The surface covered by this nanobody lay across two helical stretches of a ComF family protein from Cyanophyceae and the loops that follow them. It combined nonpolar leucines and alanines with glutamine, glutamate and arginine side chains.

Target sequence: MRQRQRYWRGSLPLFPWGYYQQDLKRAIATMKYNNQPELGALFGQWLALSWLESRIVERLPLQIVPVPLHRDKLKSRGFNQAALIAEGFCRALELPLAPAGLIRQRPTQSMFHLSLTERQANLENAFCLGHGLERQRWLLLCDDIYTTGTTARSAATVLRKAGYKVLGIITVAVALPDQLADPTVKAASIKASVHSTTAP

Starting nanobody: QGQLVESGGGLVQPGGSLRLSCADAGSFNEFTTVAWYRQAPGKERELVARIIGYDNITYADFVKGRFTISRDNAKSTLYLQMNSLKPEDTAMYYCARRDIRRFGSDYYWGQGTRVTVSA

A model of the two together, with the target as the first chain:
Amino acid sequence: MRQRQRYWRGSLPLFPWGYYQQDLKRAIATMKYNNQPELGALFGQWLALSWLESRIVERLPLQIVPVPLHRDKLKSRGFNQAALIAEGFCRALELPLAPAGLIRQRPTQSMFHLSLTERQANLENAFCLGHGLERQRWLLLCDDIYTTGTTARSAATVLRKAGYKVLGIITVAVALPDQLADPTVKAASIKASVHSTTAP
Amino acid sequence: QGQLVESGGGLVQPGGSLRLSCADAGSFNEFTTVAWYRQAPGKERELVARIIGYDNITYADFVKGRFTISRDNAKSTLYLQMNSLKPEDTAMYYCARRDIRRFGSDYYWGQGTRVTVSA
Repeated sequence: MRQRQRYWRGSLPLFPWGYYQQDLKRAIATMKYNNQPELGALFGQWLALSWLESRIVERLPLQIVPVPLHRDKLKSRGFNQAALIAEGFCRALELPLAPAGLIRQRPTQSMFHLSLTERQANLENAFCLGHGLERQRWLLLCDDIYTTGTTARSAATVLRKAGYKVLGIITVAVALPDQLADPTVKAASIKASVHSTTAP
Repeated sequence: QGQLVESGGGLVQPGGSLRLSCADAGSFNEFTTVAWYRQAPGKERELVARIIGYDNITYADFVKGRFTISRDNAKSTLYLQMNSLKPEDTAMYYCARRDIRRFGSDYYWGQGTRVTVSA
């Protein structure tokens, strides 16, 4: 995994609300398993308040783009938590949302010889353009948890190759940072997390 | 929660100017969204201008630089300077605020002030 960093030239700023541990980890699990869409919207509002306090990018015209959930997880869970968080963020800040702006890539004929497990691995971070993206706006990706950054960078690459401006990604949580792969993420993530007032 | 009281509306000729004011008994801060909306007869209420936080300002496309939203935090007063008025600007104008910290909050509205632009 560390060797993937050597092949990328760009950086993708990360704007997290808190660390993926203890109470925040339990709250995210509750959202996922208890069919509580209000928790997603609440997380979105918390992230919006943190965004305003940071004053990082206060004048850019934004559009929020949730990272799409894997098709299998969407079928079993019934909702995309990233979309619920993005909806809450957009409602709080009165920002435009592109709920289908990014979609998961479908299996291709070149994958017919692969097992189900192999196809899932090949599609793990494979995205393509959806609908509703606005070229005049800076896109801000949204997801629940940031770990290695592979998902976020894959999504951003697809959007940037199509000519869209991508400011970064917002997340409710970031994995503990001893070994974060992106040096620009470490500085931003640590500072933003320290300023959260809602974490115990 | 304080009451929003709009003033400054009236009858004006095309090309003229008006300054709307909105007094609020409460305090404005970085978590208070403040806005002007308008509603012409038979139409939906529509955004004119909005301030989120300290200085995140949005104008509707129809404003095209003719209106300026501002606020005076010491007086808890919101303003709308309207220049180059057109007959299409004839509407009831509403001051509004929303506390972003309140989950699921909606706008709190004033009673409105009428603006009539008549040739």

All structures and binding effects here were computed, not measured. Each round was compared with the parent sequence, meaning the best design up to that point. Residues belong to the binder unless marked as the target's.

Round 1 tested Tyr54Phe + Gly104Thr. Tyr54 in CDR2 rested against target Arg55, while Gly104 in CDR3 only grazed target Gln45. Predicted affinity decreased sharply, and the parent sequence stayed. The variant could not be placed reliably on the target, so no contacts explained the loss.

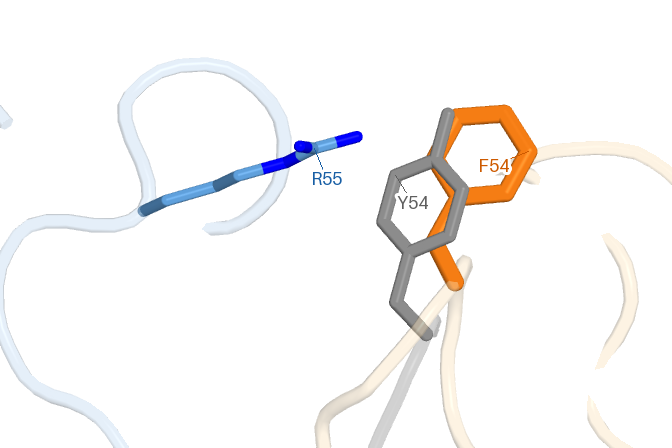
Tyr54Phe beside target Arg55, with the old side chain in gray, the new one in orange and the target in blue. Dashes in these pictures mark polar contacts in a single prediction; the text goes by what most predictions agree on, which may be fewer bonds.

Round 2 introduced Phe31Tyr + Asn56Arg. Phe31 in CDR1 lay against target Leu49 and Glu53, and Asn56 in CDR2 hydrogen-bonded to the backbone of target Glu58. The predicted effect was positive, and both substitutions entered the parent sequence. Tyr31 kept the ring's contacts, reached target Leu52 and hydrogen-bonded to target Glu53. Arg56 bonded to the backbone of target Leu93 and leaned on target Leu95, while Ile52 gained contact with target Glu94. The added hydroxyl, arginine's longer reach or both may have helped.

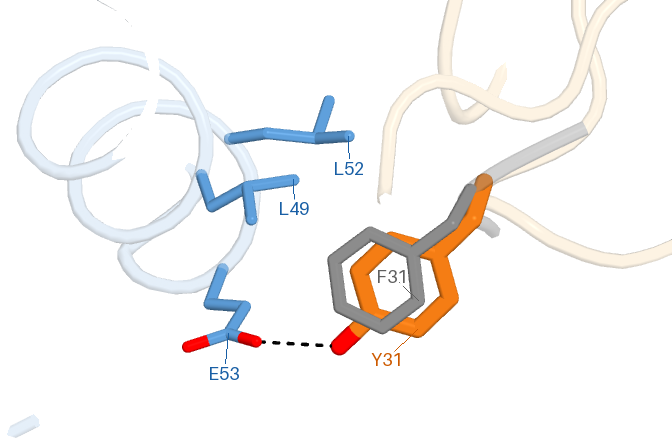
Phe31Tyr with target Leu49, Leu52 and Glu53.

Round 3 tried Tyr31Phe + Phe103Leu. Tyr31 held its hydrogen bond to target Glu53, and Phe103 in CDR3 covered target Ala41, Leu42 and Gln45. The pair came out behind in the prediction and was dropped. Leu103 kept the same neighbors, but Phe31 touched only target Leu49. Ile52 also lost target Glu94, and Arg56 its backbone bond. This suggested a role for the hydroxyl, although the smaller leucine could have contributed.

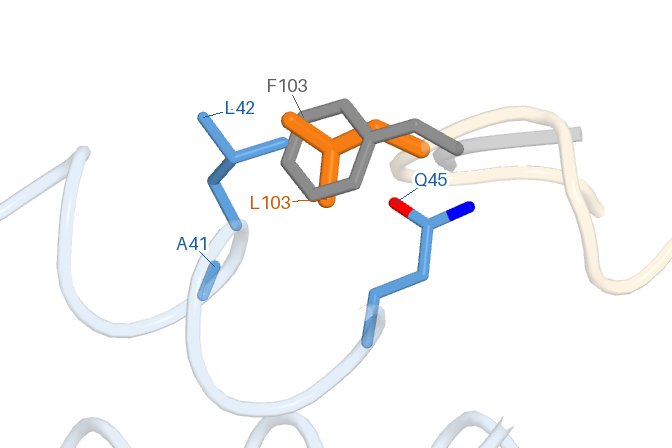
Phe103Leu with target Ala41, Leu42 and Gln45.

Round 4 made Tyr54Asn + Asp55Ser in CDR2. Tyr54 lay against target Arg55 and Glu58, while Asp55 formed a salt bridge with target Arg59 near the like-charged target Glu58. Predicted affinity decreased, and neither was kept. Asn54 found no steady partner, and Ser55 hydrogen-bonded to target Glu58. Relieving the repulsion apparently did not repay the lost packing and salt bridge.

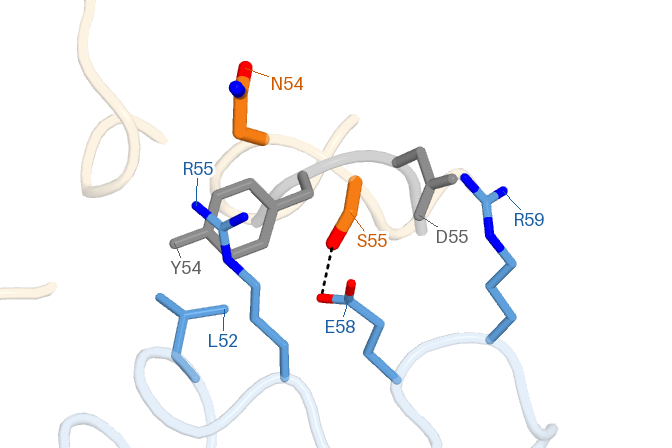
Tyr54Asn + Asp55Ser with target Leu52, Arg55, Glu58 and Arg59.

Round 5 combined Arg50Gln + Tyr54His. Arg50 in CDR2 formed a salt bridge with target Glu94, and Tyr54 touched target Arg55 and Glu58. The predicted effect was strongly negative, leaving the parent sequence unchanged. No dependable binding arrangement emerged. Neutral glutamine could not have preserved the charge pair, a plausible cause that was not separated from the histidine's effect.

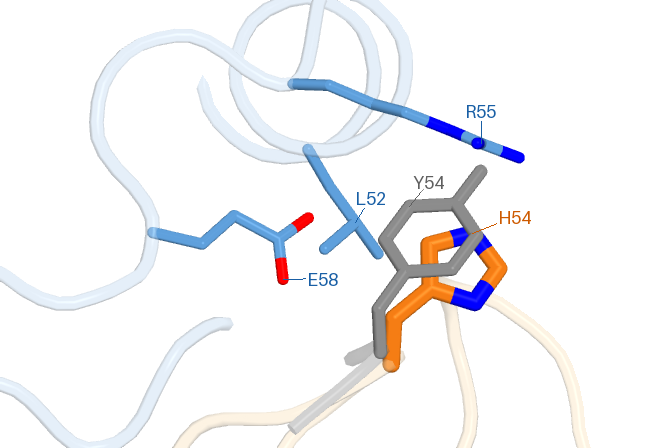
Tyr54His, with the variant laid onto the earlier design's pose, near target Leu52, Arg55 and Glu58.

Round 6 brought Gly104Asp + Tyr107Asn to CDR3. Gly104 brushed target Gln45, while Tyr107 lay against target Glu94 and hydrogen-bonded to it. This variant came out far behind in the prediction and was discarded. Its position on the target was uncertain. Asparagine may have been too short to replace tyrosine, or the loop may have needed glycine's flexibility.

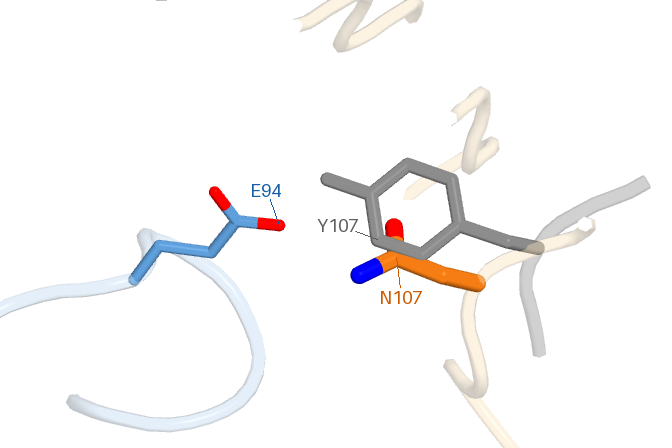
Tyr107Asn with target Glu94.

Round 7 tested Ile100Leu + Arg101Leu. Both original CDR3 residues touched target Leu49 and hydrogen-bonded through their backbones to target Gln45, and Ile100 also met target Ala92. A large decrease in predicted affinity ruled the pair out. Leu100 lost target Leu49, Leu101 lost its backbone bond, and Arg98 sat near the like charge of target Arg91. The new side chains probably shifted the loop, which would explain how a backbone bond could be lost.

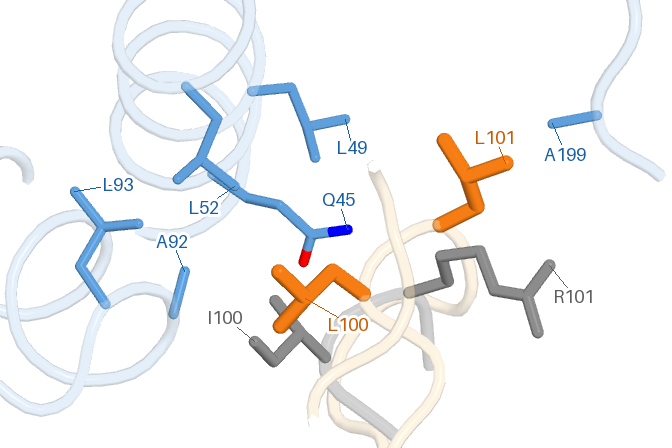
Ile100Leu + Arg101Leu with target residues including Gln45, Leu49 and Ala92.

Round 8 paired Phe103Tyr + Tyr107Phe, adding a hydroxyl to the ring on target Ala41, Leu42 and Gln45 and removing the one bonded to target Glu94. The predicted effect was strongly negative, and the parent sequence stood. Tyr103 no longer reached target Leu42, and Phe107 scarcely met target Glu94. Either the missing hydrogen bond or a polar group on a largely nonpolar patch could have been costly.

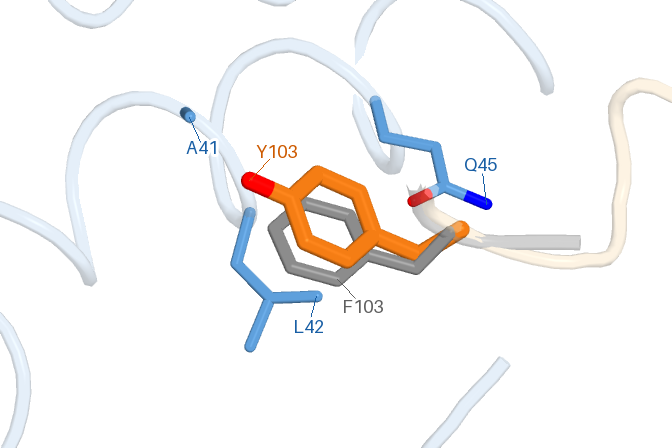
Phe103Tyr with target Ala41, Leu42 and Gln45.

Round 9 introduced Gly53His + Ser105Trp. Gly53 in CDR2 lightly touched target Leu52, and the backbone of Ser105 in CDR3 hydrogen-bonded to target Arg91. Predicted affinity decreased greatly, so both were dropped. No reliable complex was obtained, and crowding by the much larger side chains remained only a guess.

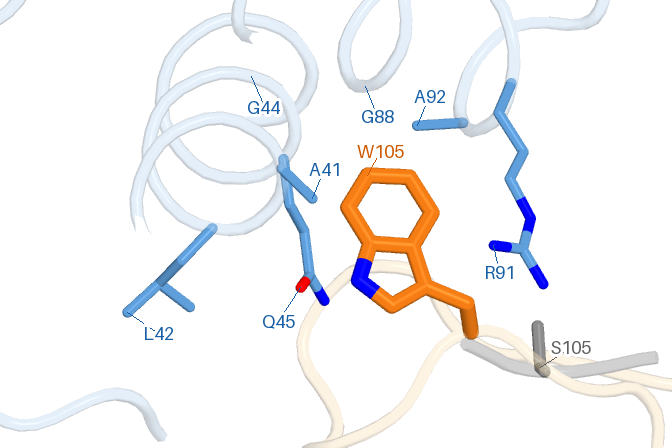
Ser105Trp with target residues including Gln45, Gly88, Arg91 and Ala92.

Round 10 tried Glu30Ile + Tyr54Arg. Glu30 in CDR1 made only glancing contact with target Leu52, and Tyr54 rested on target Arg55 and Glu58. The variant came out ahead in the prediction and became the parent sequence. Ile30 settled against target Leu52 and Glu53. Arg54 kept the tyrosine's neighbors and added a salt bridge to target Glu58 and a hydrogen bond to the backbone of target Leu52. Together these gains seemed to outweigh the nearby positive charge of target Arg55 and the loss of Tyr107's packing against target Glu94.

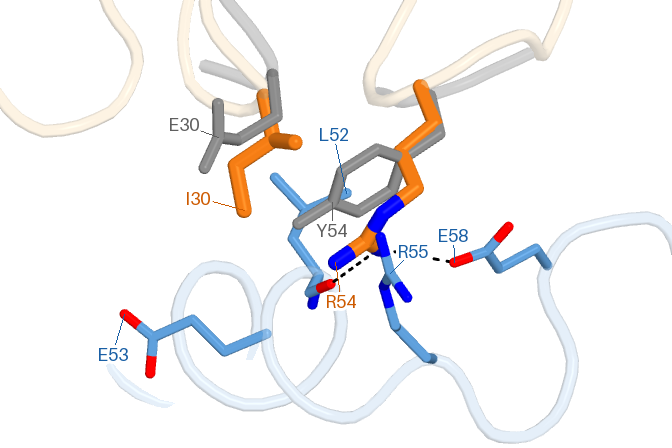
Glu30Ile + Tyr54Arg with target Leu52, Glu53, Arg55 and Glu58.

Round 11 made Asn29Asp + Arg101Lys. Asn29 in CDR1 had no lasting target contact, while Arg101 touched target Leu49 and bonded through its backbone to target Gln45. Predicted affinity increased, and both were carried forward. Asp29 still lacked a partner, Lys101 kept only the backbone bond, and Tyr107 regained its packing against target Glu94. The contacts did not clearly explain the gain.

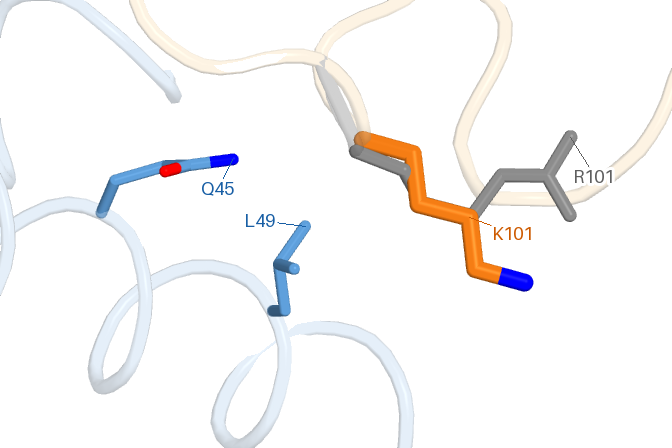
Arg101Lys with target Gln45 and Leu49.

Round 12 combined Arg98Tyr + Tyr107Thr. Arg98 in CDR3 bonded to the backbone of target Arg91 and formed a salt bridge with target Glu94, which was also Tyr107's hydrogen-bond partner. In the prediction the pair came out far behind, and it was set aside. The binder had no trustworthy placement, plausibly because target Glu94 had lost two partners at once.

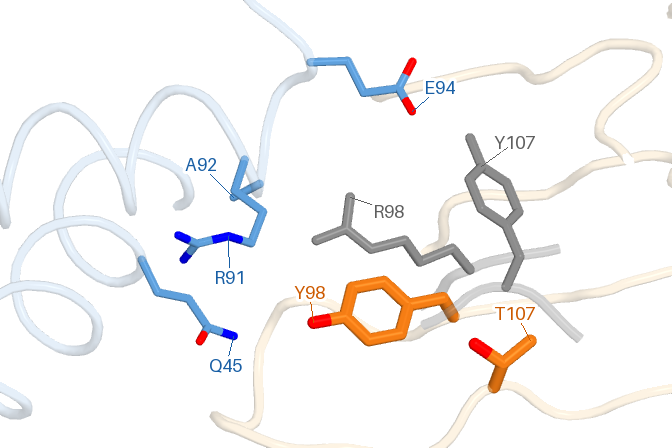
Arg98Tyr + Tyr107Thr with target Gln45, Arg91, Ala92 and Glu94.

Round 13 tested Tyr31Asn + Asp55Gln. Tyr31 lay on target Leu49 and bonded to target Glu53, while Asp55 paired with target Arg59. The predicted effect was large and negative, and neither was retained. Asn31 merely skimmed target Leu49 and Leu52, Ile30 lost target Glu53, and Gln55 made a hydrogen bond in place of the salt bridge. Losing the ring, the charge or both was the likely cause.

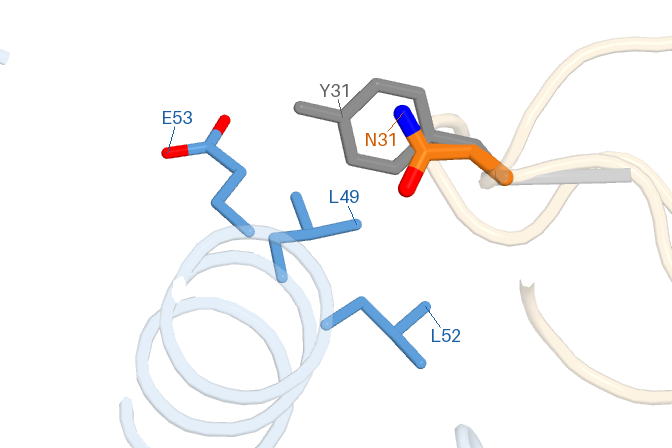
Tyr31Asn with target Leu49, Leu52 and Glu53.

Round 14 introduced Arg56Trp + Phe103Met. Arg56 bonded to the backbone of target Leu93 and touched target Leu95, and Phe103 covered target Ala41, Leu42 and Gln45. Predicted affinity decreased, so the parent sequence remained. Trp56 lay against target Leu62 and Leu95 without the hydrogen bond, and Met103 kept the ring's neighbors. Lys101 gained target Leu49, while Ile52 lost target Glu94. Extra nonpolar contact apparently could not offset the lost bond or the lost ring at position 103.

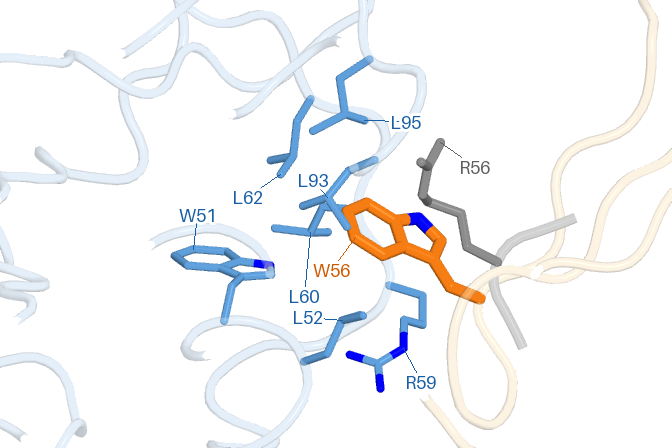
Arg56Trp with target residues including Leu62, Leu93 and Leu95.

Round 15 tried Tyr31Arg + Tyr107Glu, replacing the tyrosines hydrogen-bonded to target Glu53 and Glu94, respectively. The variant came out far behind in the prediction and was not kept. Arg31 touched only target Leu49, and Glu107 had no stable contact, perhaps repelled by target Glu94. Arg102 reached target Trp46 and Ile100 leaned on target Gln45, but Arg54, Arg98 and Ile100 all lost hydrogen bonds, suggesting a wider shift of the interface.

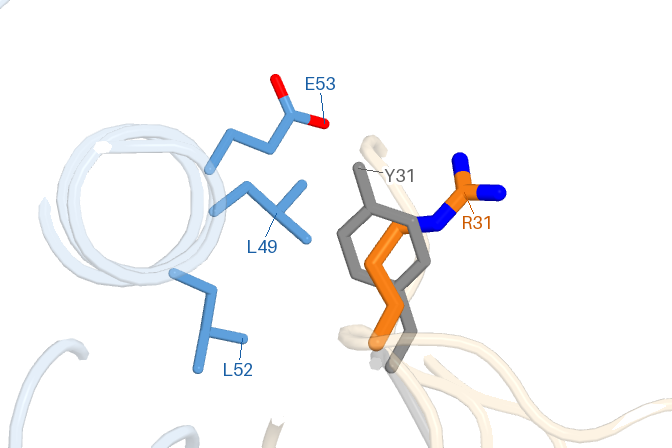
Tyr31Arg with target Leu49, Leu52 and Glu53.

The best design overall came from round 11 and carried Asn29Asp + Glu30Ile + Phe31Tyr + Tyr54Arg + Asn56Arg + Arg101Lys. It came out far ahead of the start in the prediction, with a confidently modelled interface.

Final sequence: QGQLVESGGGLVQPGGSLRLSCADAGSFDIYTTVAWYRQAPGKERELVARIIGRDRITYADFVKGRFTISRDNAKSTLYLQMNSLKPEDTAMYYCARRDIKRFGSDYYWGQGTRVTVSA

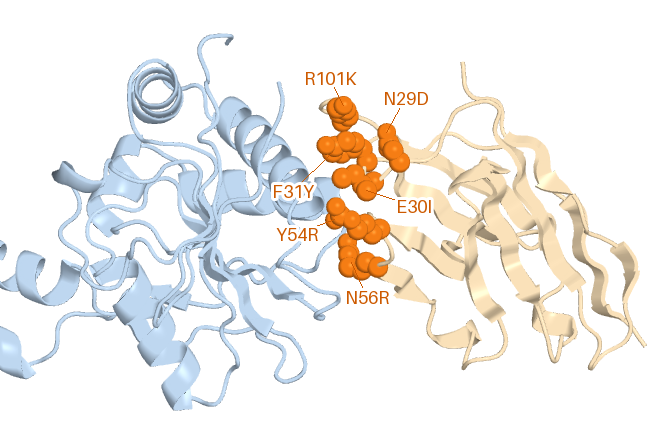
The whole final complex, with the target in pale blue, the binder in pale orange and the side chains that differ from the start as orange spheres.

Because substitutions always came in pairs, preferences at single positions remained inferences. On the target helix bearing Gln45 and Leu49, the predictions favored nonpolar cover from Ile30, Ile100 and Phe103, plus Tyr31, whose ring packed while its hydroxyl could bond to target Glu53. Backbone bonds from positions 100 and 101 held target Gln45, with either lysine or arginine at 101. Around target Glu94, they favored positive charges at Arg50 and Arg98, a hydrogen-bonding ring at Tyr107 and packing from Ile52.

Toward the target's loops, the predictions favored an acidic Asp55 opposite target Arg59 and long hydrogen-bond donors, Arg54 and Arg56, that reached the target backbone. In the final model Arg54 bonded to the backbone of target Leu52 and Ser54, without its earlier salt bridge. The predictions went against pairs that removed a partner of target Glu94, neutralized Asp55, replaced Tyr31, Ile100 or Phe103, or enlarged Gly53, Gly104 or Ser105.